Client: The target is subunit IIA of the PTS lactose transporter from Bacilli. What site does my 70-residue minibinder face?

Target sequence: MEQINKEELALISMNVILHAGNARDYVFQAVDKASNGDFNQADELMKKADDEIVIAHKVQTNTLQQEAEGIEIPYSPLFGHAQDTLMTVKSEMNIMREIIKLYKKI

Starting binder: MSLLEMFEEAGRKLMEAAEKGDPETVEEVLEEIREIIEENPGESPEIMQAFKILAAVAKDIEALDRKKAQ

Predicted complex (target, then binder):
């Protein structure tokens, strides 16, 4: 039977949520540093956020690629939440990256 | 309109207002963000935190724009 079992999908989902959450925390810290003029630290924190998003995105993409190859993904609200969380954090990062640029100009 | 869409629009409006250097327009965006926060009290703490940070940024920019007018 070619299916991701529910326990495996839950671990995948928690992995995505964890790394997206880490990225979100770094982004918020970066904006705080930028608001205080600590631009080197803000840039360093944004790089850490990028690294976390890359991990989260790879885990999600690997899972969806398995489905495209015929492996069944069972219904999972937790997996749906993980996908929503990742999308939300990516949008937050895009906006906050531009906010940091504004702080550098003012 | 979803909260994510509202967040993206508020961010875009703030960046446009900041580029103009118009503190009244920045204040209008700040009030819009505050209304979203007030009207959605049961929502996820994480996206609400993002809105609160955006509001704090708007307040900073408004103050800086008013200082330049002196």
């Amino acid at each position: 039977m070619e299916q991701i079992n529910k326990e495996e999908l839950a671990l995948i989902s928690m992995n995505v949520i964890l790394h997206a959450g880490n990225a979100r925390d770094y982004v918020f810290q970066a904006v705080d540093k930028a608001s205080n003029g600590d631009f080197n630290q803000a840039d360093e924190l944004m790089k850490k956020a990028d690294d976390e998003i890359v991990i989260a995105h790879k885990v999600q993409t690997n899972t969806l690629q398995q489905e495209a190859e015929g492996i069944e993904i069972p219904y999972s609200p937790l997996f749906g939440h993980a996908q929503d969380t990742l999308m939300t954090v990516k949008s937050e990062m895009n906006i906050m990256r531009e906010i940091i640029k504004l702080y550098k100009k003012i | 309109m979803s909260l994510l869409e509202m967040f993206e629009e508020a961010g875009r409006k703030l960046m446009e207002a900041a580029e103009k250097g118009d503190p009244e327009t920045v204040e209008e965006v700040l009030e819009e963000i505050r209304e979203i926060i007030e009207e959605n009290p049961g929502e996820s703490p994480e996206i609400m935190q993002a809105f609160k940070i955006l509001a704090a940024v708007a307040k900073d920019i408004e103050a800086l724009d008013r200082k330049k007018a002196q």

Consultant: A mostly helical surface, where the target's hydrophobic Phe28, Ile95, Met96, Ile99 and Leu102 lie among polar residues such as Arg24, Ser91, Glu92, Glu98 and Lys105. The binder meets it with helices 1 and 3. All structures and outcomes here come from comparing computed predictions, not from measurement. Each variant is judged against the template, the best design so far.

Client: What does E46Q do, in helix 3?

Consultant: It is predicted to be damaging. Binder Glu46 rests against the target's Arg24, and with glutamine the binder cannot be placed reliably. The two side chains are similar in size, which suggests that the negative charge matters.

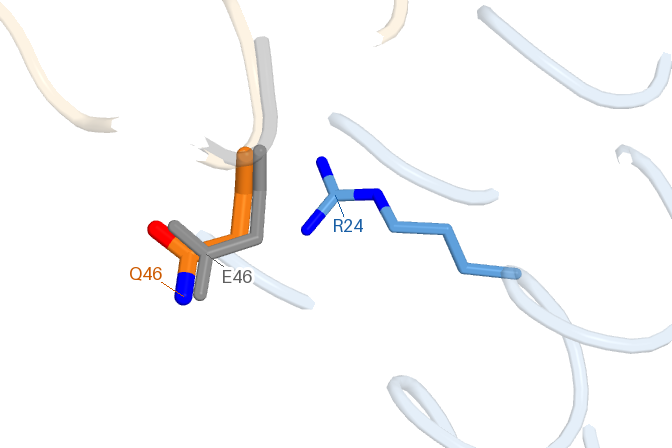
E46Q, with the old side chain in gray, the new one in orange and the target's Arg24 in blue. The close-ups each come from a single predicted structure, whose polar contacts are dashed; the text counts only contacts that most of the models share.

Client: And E8H, in helix 1?

Consultant: This change is also predicted to be damaging. Binder Glu8 lies against the target's Ser91 and hydrogen-bonds to it, whereas histidine leaves the binding geometry uncertain. A stiffer ring may be unable to reproduce that bond.

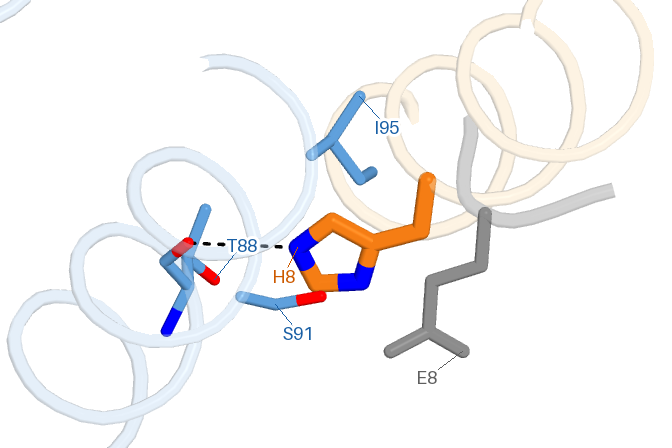
E8H beside target residues Thr88, Ser91 and Ile95.

Client: How does E46Y fare?

Consultant: The prediction is that it is damaging. No dependable arrangement replaces the glutamate's contact with target Arg24. Tyrosine and glutamine differ in shape but are both neutral, again pointing to charge.

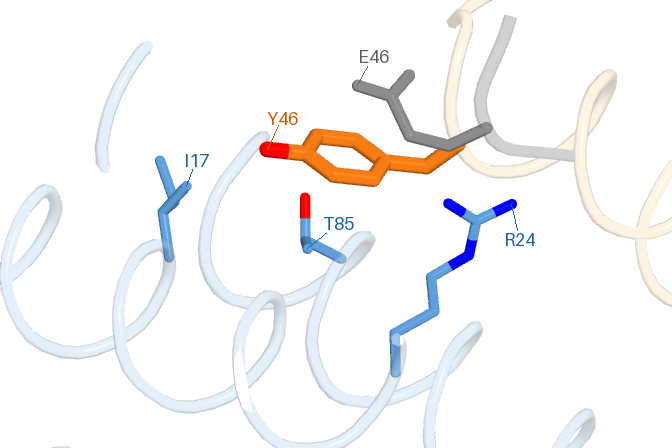
E46Y with the target's Ile17, Arg24 and Thr85.

Client: What about I47R, one position along?

Consultant: It is expected to be damaging. Binder Ile47 only grazes the target's Arg24, Thr88 and Glu92, yet arginine makes the complex uncertain. Such light contacts do not readily explain the result.

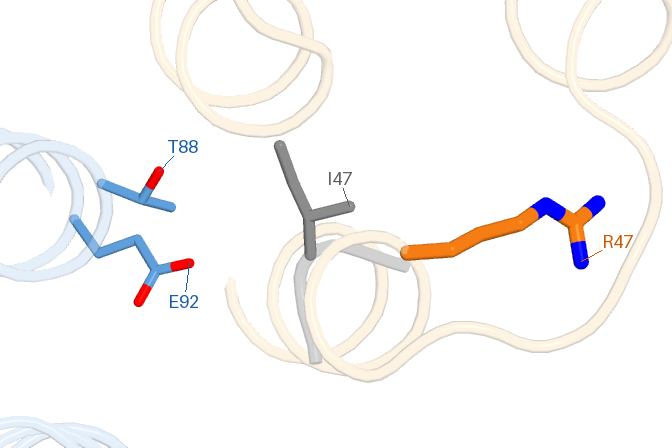
I47R laid onto the template's pose, near target Thr88 and Glu92.

Client: And A50H, also in helix 3?

Consultant: Histidine there is predicted to be damaging. Binder Ala50 nestles against the target's Phe28 and Glu92, and the variant has no convincing placement. A space that suits a methyl group may be too tight for a ring.

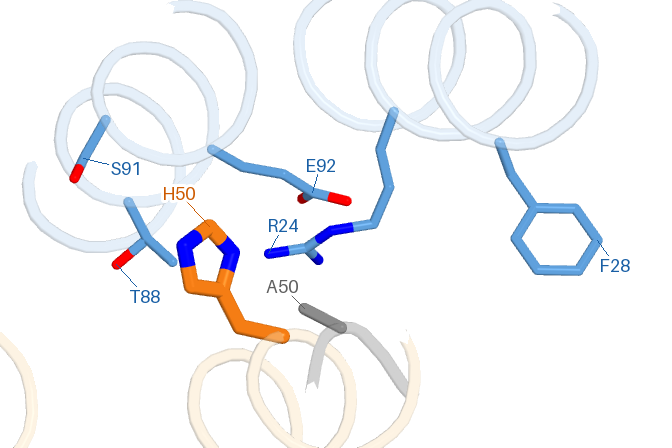
A50H among target residues Arg24, Phe28, Thr88, Ser91 and Glu92.

Client: Further along that helix, what does D60Y do?

Consultant: It comes out as damaging in the prediction. Binder Asp60 hydrogen-bonds to the target's Tyr103, while the tyrosine variant gives no trustworthy contacts. A compact carboxylate is plausibly the better partner for the target's hydroxyl.

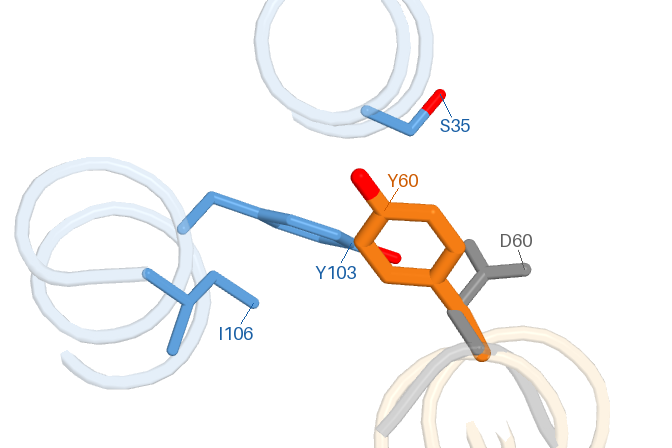
D60Y overlaid on the template's pose, with target Ser35, Tyr103 and Ile106.

Client: What of L4Y, near the start of helix 1?

Consultant: That is predicted to be tolerated, with no clear gain, so the template keeps leucine. Both side chains lie against the target's Met87, Thr88 and Ser91. The ring seems to cover this patch about as well as leucine does.

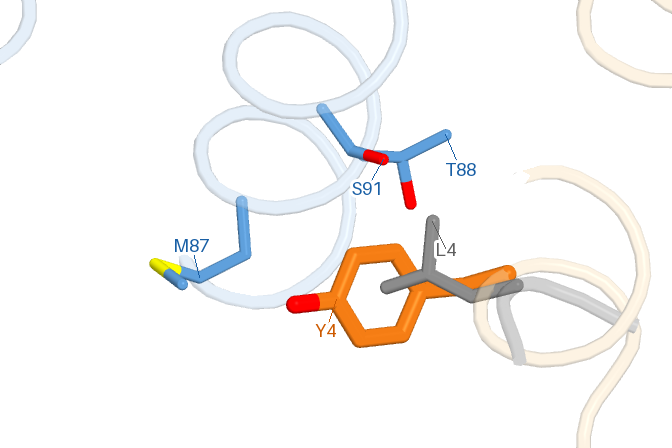
L4Y beside the target's Met87, Thr88 and Ser91.

Client: How about V57I, in helix 3?

Consultant: It is predicted to be damaging. Binder Val57 sits against the target's Ile99 and Tyr103, and with isoleucine the docking becomes unreliable. Only one carbon is added, so the fit may be snug.

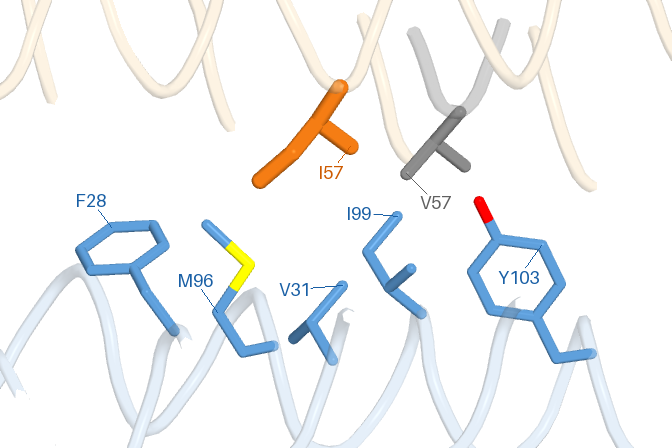
V57I with target residues Phe28, Val31, Met96, Ile99 and Tyr103.

Client: And V57W?

Consultant: Tryptophan is expected to be damaging too. Valine's hydrophobic contacts give way to an uncertain complex. Both replacements are hydrophobic but larger, making size the likely problem.

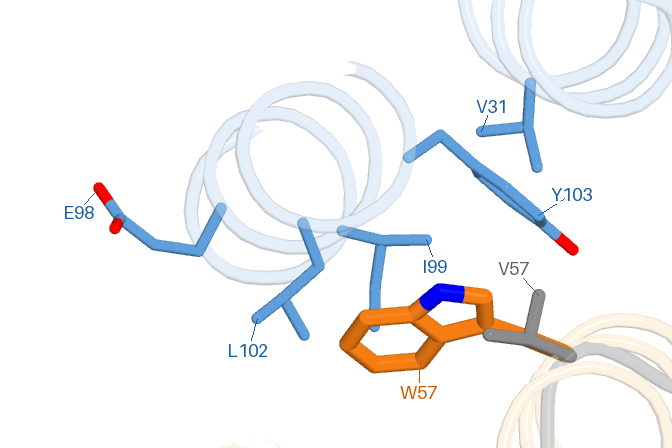
V57W laid onto the template's pose, among target Val31, Glu98, Ile99, Leu102 and Tyr103.

Client: Back in helix 1, what happens with E8I?

Consultant: A damaging effect is predicted. Isoleucine's side chain cannot hydrogen-bond to target Ser91, and no reliable placement emerges. Together with the histidine result, this suggests a need for glutamate's reach and carboxylate.

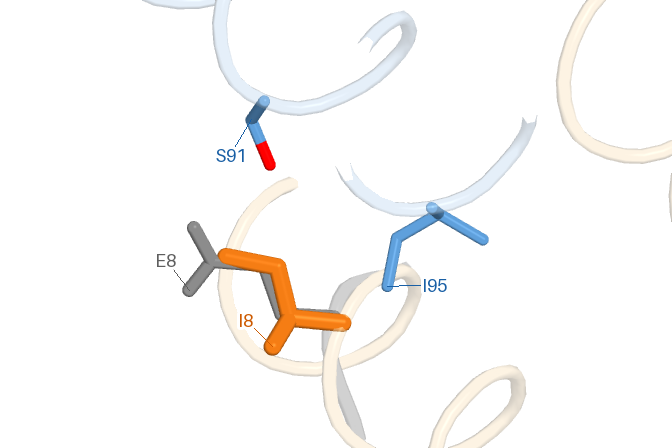
E8I superimposed on the template's pose, beside target Ser91 and Ile95.

Client: What does D60A do?

Consultant: It is predicted to be damaging, and the binder's position becomes doubtful. Alanine has no group to accept the hydrogen bond from target Tyr103. Since small and large replacements both fare worse, losing aspartate's chemistry is a likelier cause than crowding.

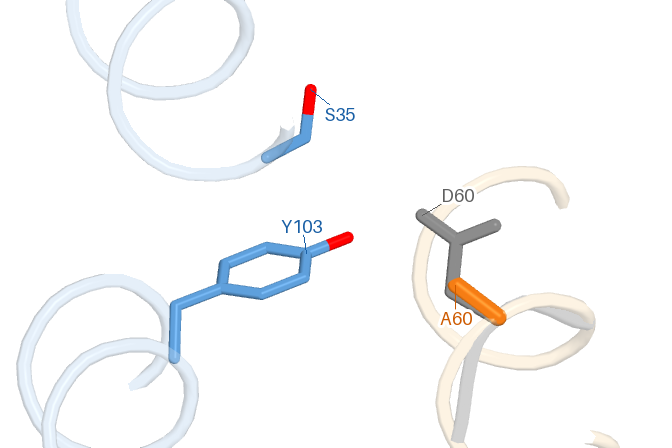
D60A laid onto the template's pose, with target Ser35 and Tyr103.

Client: And M15V, in helix 1?

Consultant: This is predicted to be strongly advantageous, and the variant becomes the template. Binder Met15 touches the target's Glu98 and Leu102; of those, valine keeps Glu98. Binder Glu19 also comes close to target Glu98, a pairing of like charges. These contacts do not explain so large a gain, though a compact, less flexible side chain may let the helix settle better.

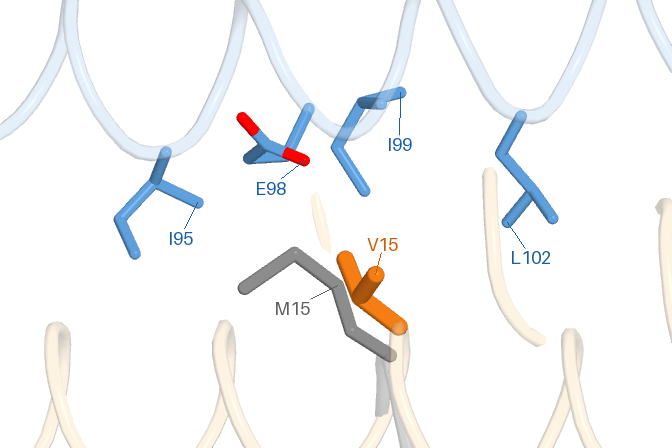
M15V with the target's Ile95, Glu98, Ile99 and Leu102.

Client: On that template, how does A50L fare?

Consultant: It is predicted to be severely damaging. Leucine touches target Phe28 and Glu92 just as alanine does, but binder Glu8 loses its packing against target Ser91. Extra bulk on helix 3 may shift the binder enough to disturb helix 1.

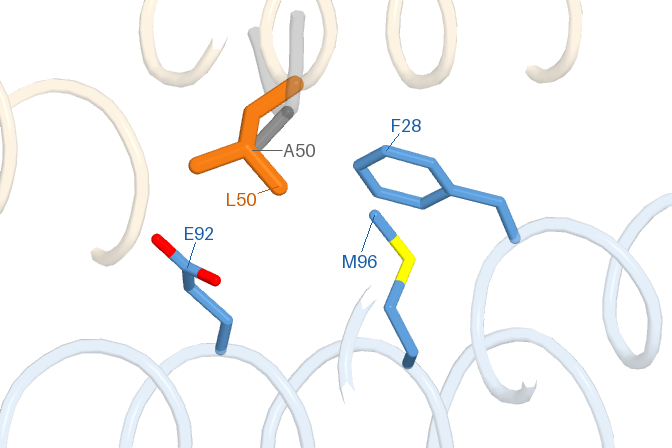
A50L beside target Phe28, Glu92 and Met96.

Client: What about I47K?

Consultant: Lysine is expected to be very damaging. Isoleucine's faint contacts give way to a complex with no dependable geometry. Both lysine and arginine put a long, positive side chain in place of a branched hydrophobic one, which might repel target Arg24 or unsettle the binder's own packing.

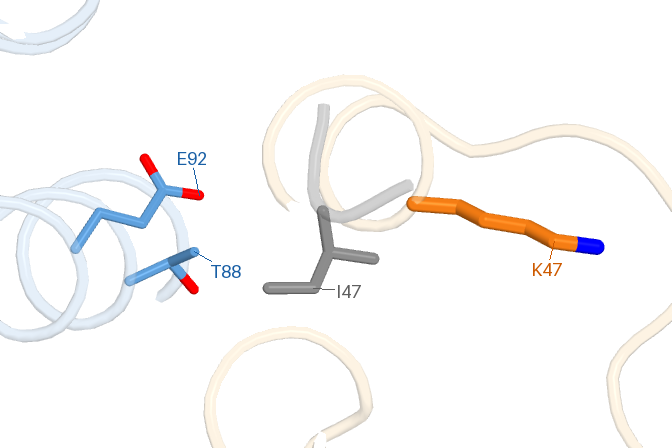
I47K overlaid on the template's pose, near target Thr88 and Glu92.

Client: And V29I, in helix 2?

Consultant: The change is predicted to be tolerated, and it is not carried forward. Neither residue makes steady contact with the target. Elsewhere, binder Glu19 is no longer close to target Glu98, and binder Leu54 loses touch with target Ile99. The relief and the loss may offset each other.

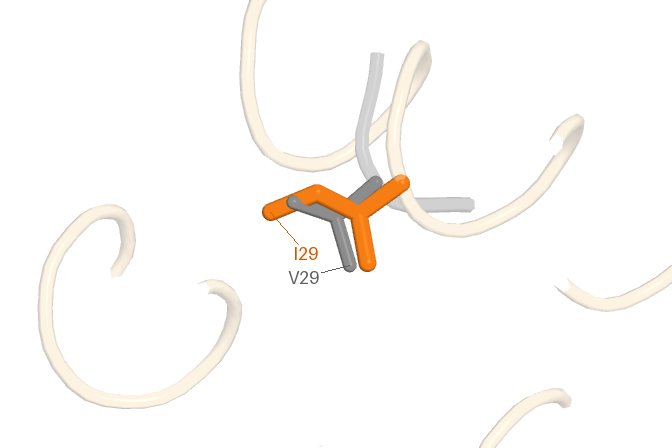
V29I, with no target residue close enough to be drawn.

Client: What does P41E do, in the loop before helix 3?

Consultant: It is predicted to be advantageous and joins M15V in the template. Neither proline nor glutamate touches the target consistently, so contacts offer no explanation. Replacing proline might free the loop to position helix 3, but that is conjecture.

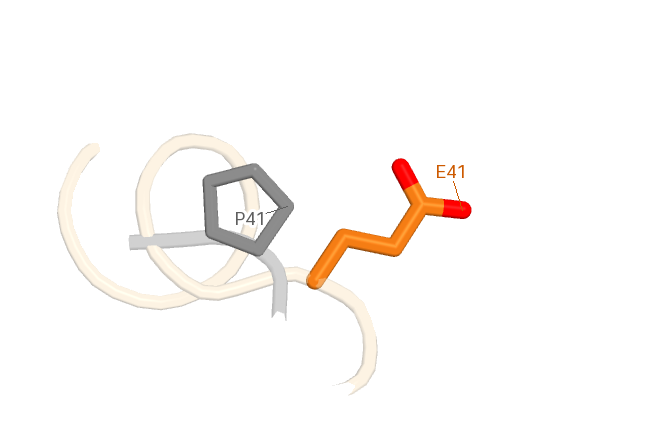
P41E, with no target residue near enough to appear.

Client: How about I53R, in helix 3?

Consultant: Arginine is predicted to be advantageous, and the template takes it up. Binder Ile53 lies against the target's Phe28, Val31 and Met96. Arg53 keeps only Phe28 of these but forms a salt bridge with target Glu92, which plausibly outweighs its closeness to the positive target Arg24.

Helix 1 adjusts too: binder Phe7, Glu8 and Leu14 gain contacts with target Ser91, Ile95 and Ile99, respectively, and binder Glu19 is no longer near target Glu98. In exchange, binder Phe7 stops packing against target Met96, as does binder Glu46 against target Arg24.

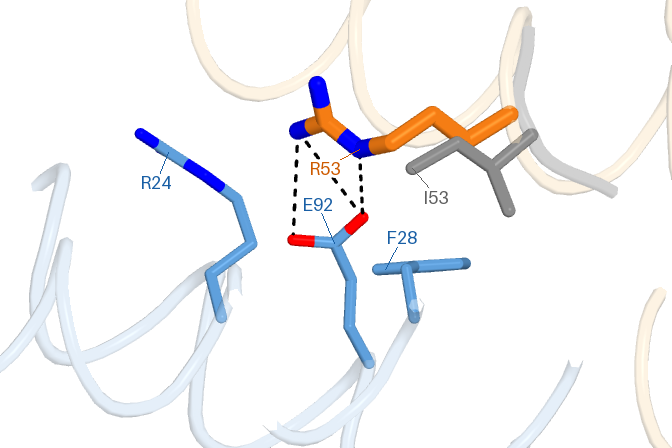
I53R, with the old binder laid onto the new pose beside target Arg24, Phe28 and Glu92.

Client: And R12D, in helix 1?

Consultant: The predicted effect is damaging, so arginine stays. Binder Arg12 leans on the target's Ile95, which aspartate hardly reaches. Binder Leu4, Glu8 and Val15 also lose contact with target Thr88, Ile95 and Ile99, respectively, and binder Glu19 again nears target Glu98. Binder Val15 gains target Leu102, and binder Glu46 gains a backbone hydrogen bond with target Arg24, but these apparently cannot make up for the looser packing along helix 1.

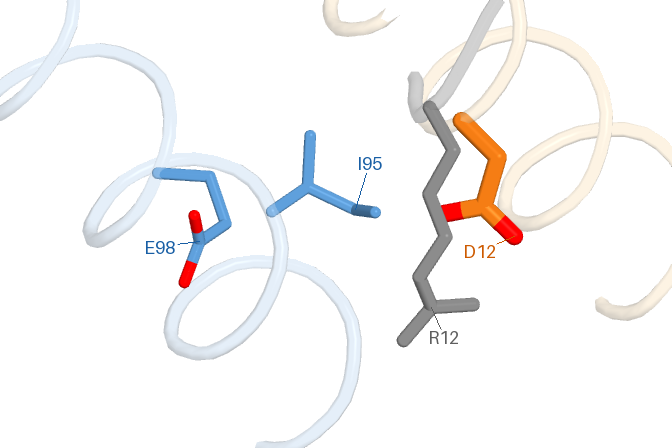
R12D with the target's Ile95 and Glu98.

Client: What happens with A50R?

Consultant: It is predicted to be highly damaging. In this template, binder Ala50 sits against target Glu92. Arginine could in principle pair with that acid, yet no credible placement results. As with histidine and leucine, there is probably too little room.

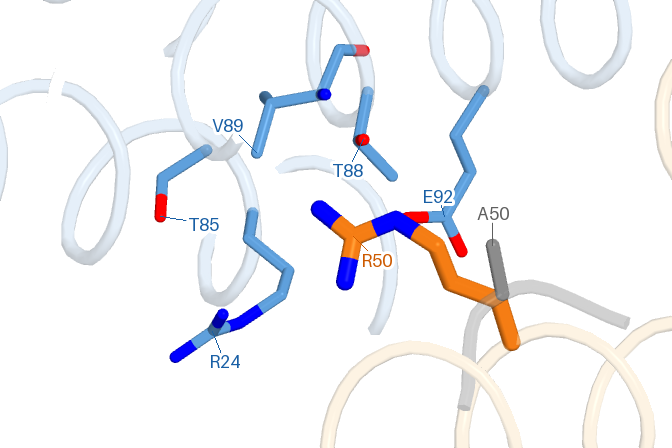
A50R among target Arg24, Thr85, Thr88, Val89 and Glu92.

Client: Which design is best overall?

Consultant: The one carrying M15V/P41E/I53R. Together these changes are predicted to be strongly advantageous over the start, and the interface is modelled with confidence.

Final binder: MSLLEMFEEAGRKLVEAAEKGDPETVEEVLEEIREIIEENEGESPEIMQAFKRLAAVAKDIEALDRKKAQ

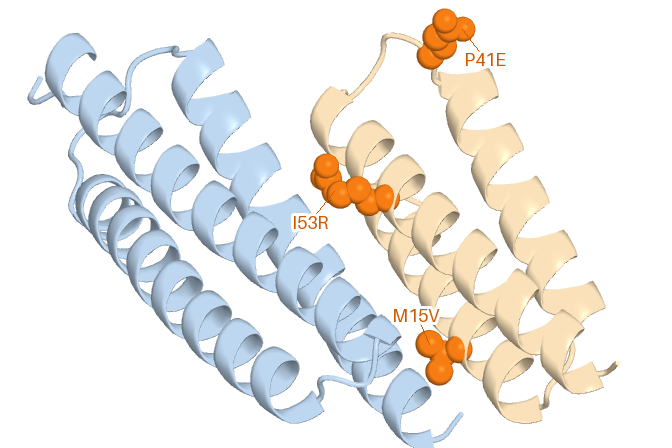
The whole final complex, with the target pale blue, the binder pale orange and the side chains of M15V/P41E/I53R as orange spheres.

Client: So what does this target want from a binder?

Consultant: The predictions favor two helices that cover its hydrophobic patch and pair with the polar residues around it. On binder helix 1, they favor glutamate at 8 to hydrogen-bond with target Ser91, a long side chain such as arginine at 12 against target Ile95, and compact valine at 15 against target Glu98 and Ile99. Position 4 accepts leucine or tyrosine. Binder Phe7, Leu14 and Ala18 add packing, and Glu19 forms a salt bridge with target Lys105, though no variant probes these four.

On helix 3, they favor glutamate at 46 opposite target Arg24, small alanine at 50, arginine at 53 to reach target Phe28 and Glu92, and valine at 57 against target Met96 and Ile99. In the preceding loop, glutamate is preferred to proline at 41.

They argue against extra bulk at 50 or 57, a neutral residue at 46, a positive one at 47 and aspartate at 12. Replacing binder Asp60 is also disfavored in the starting design, although its hydrogen bond is absent from the final predicted interface.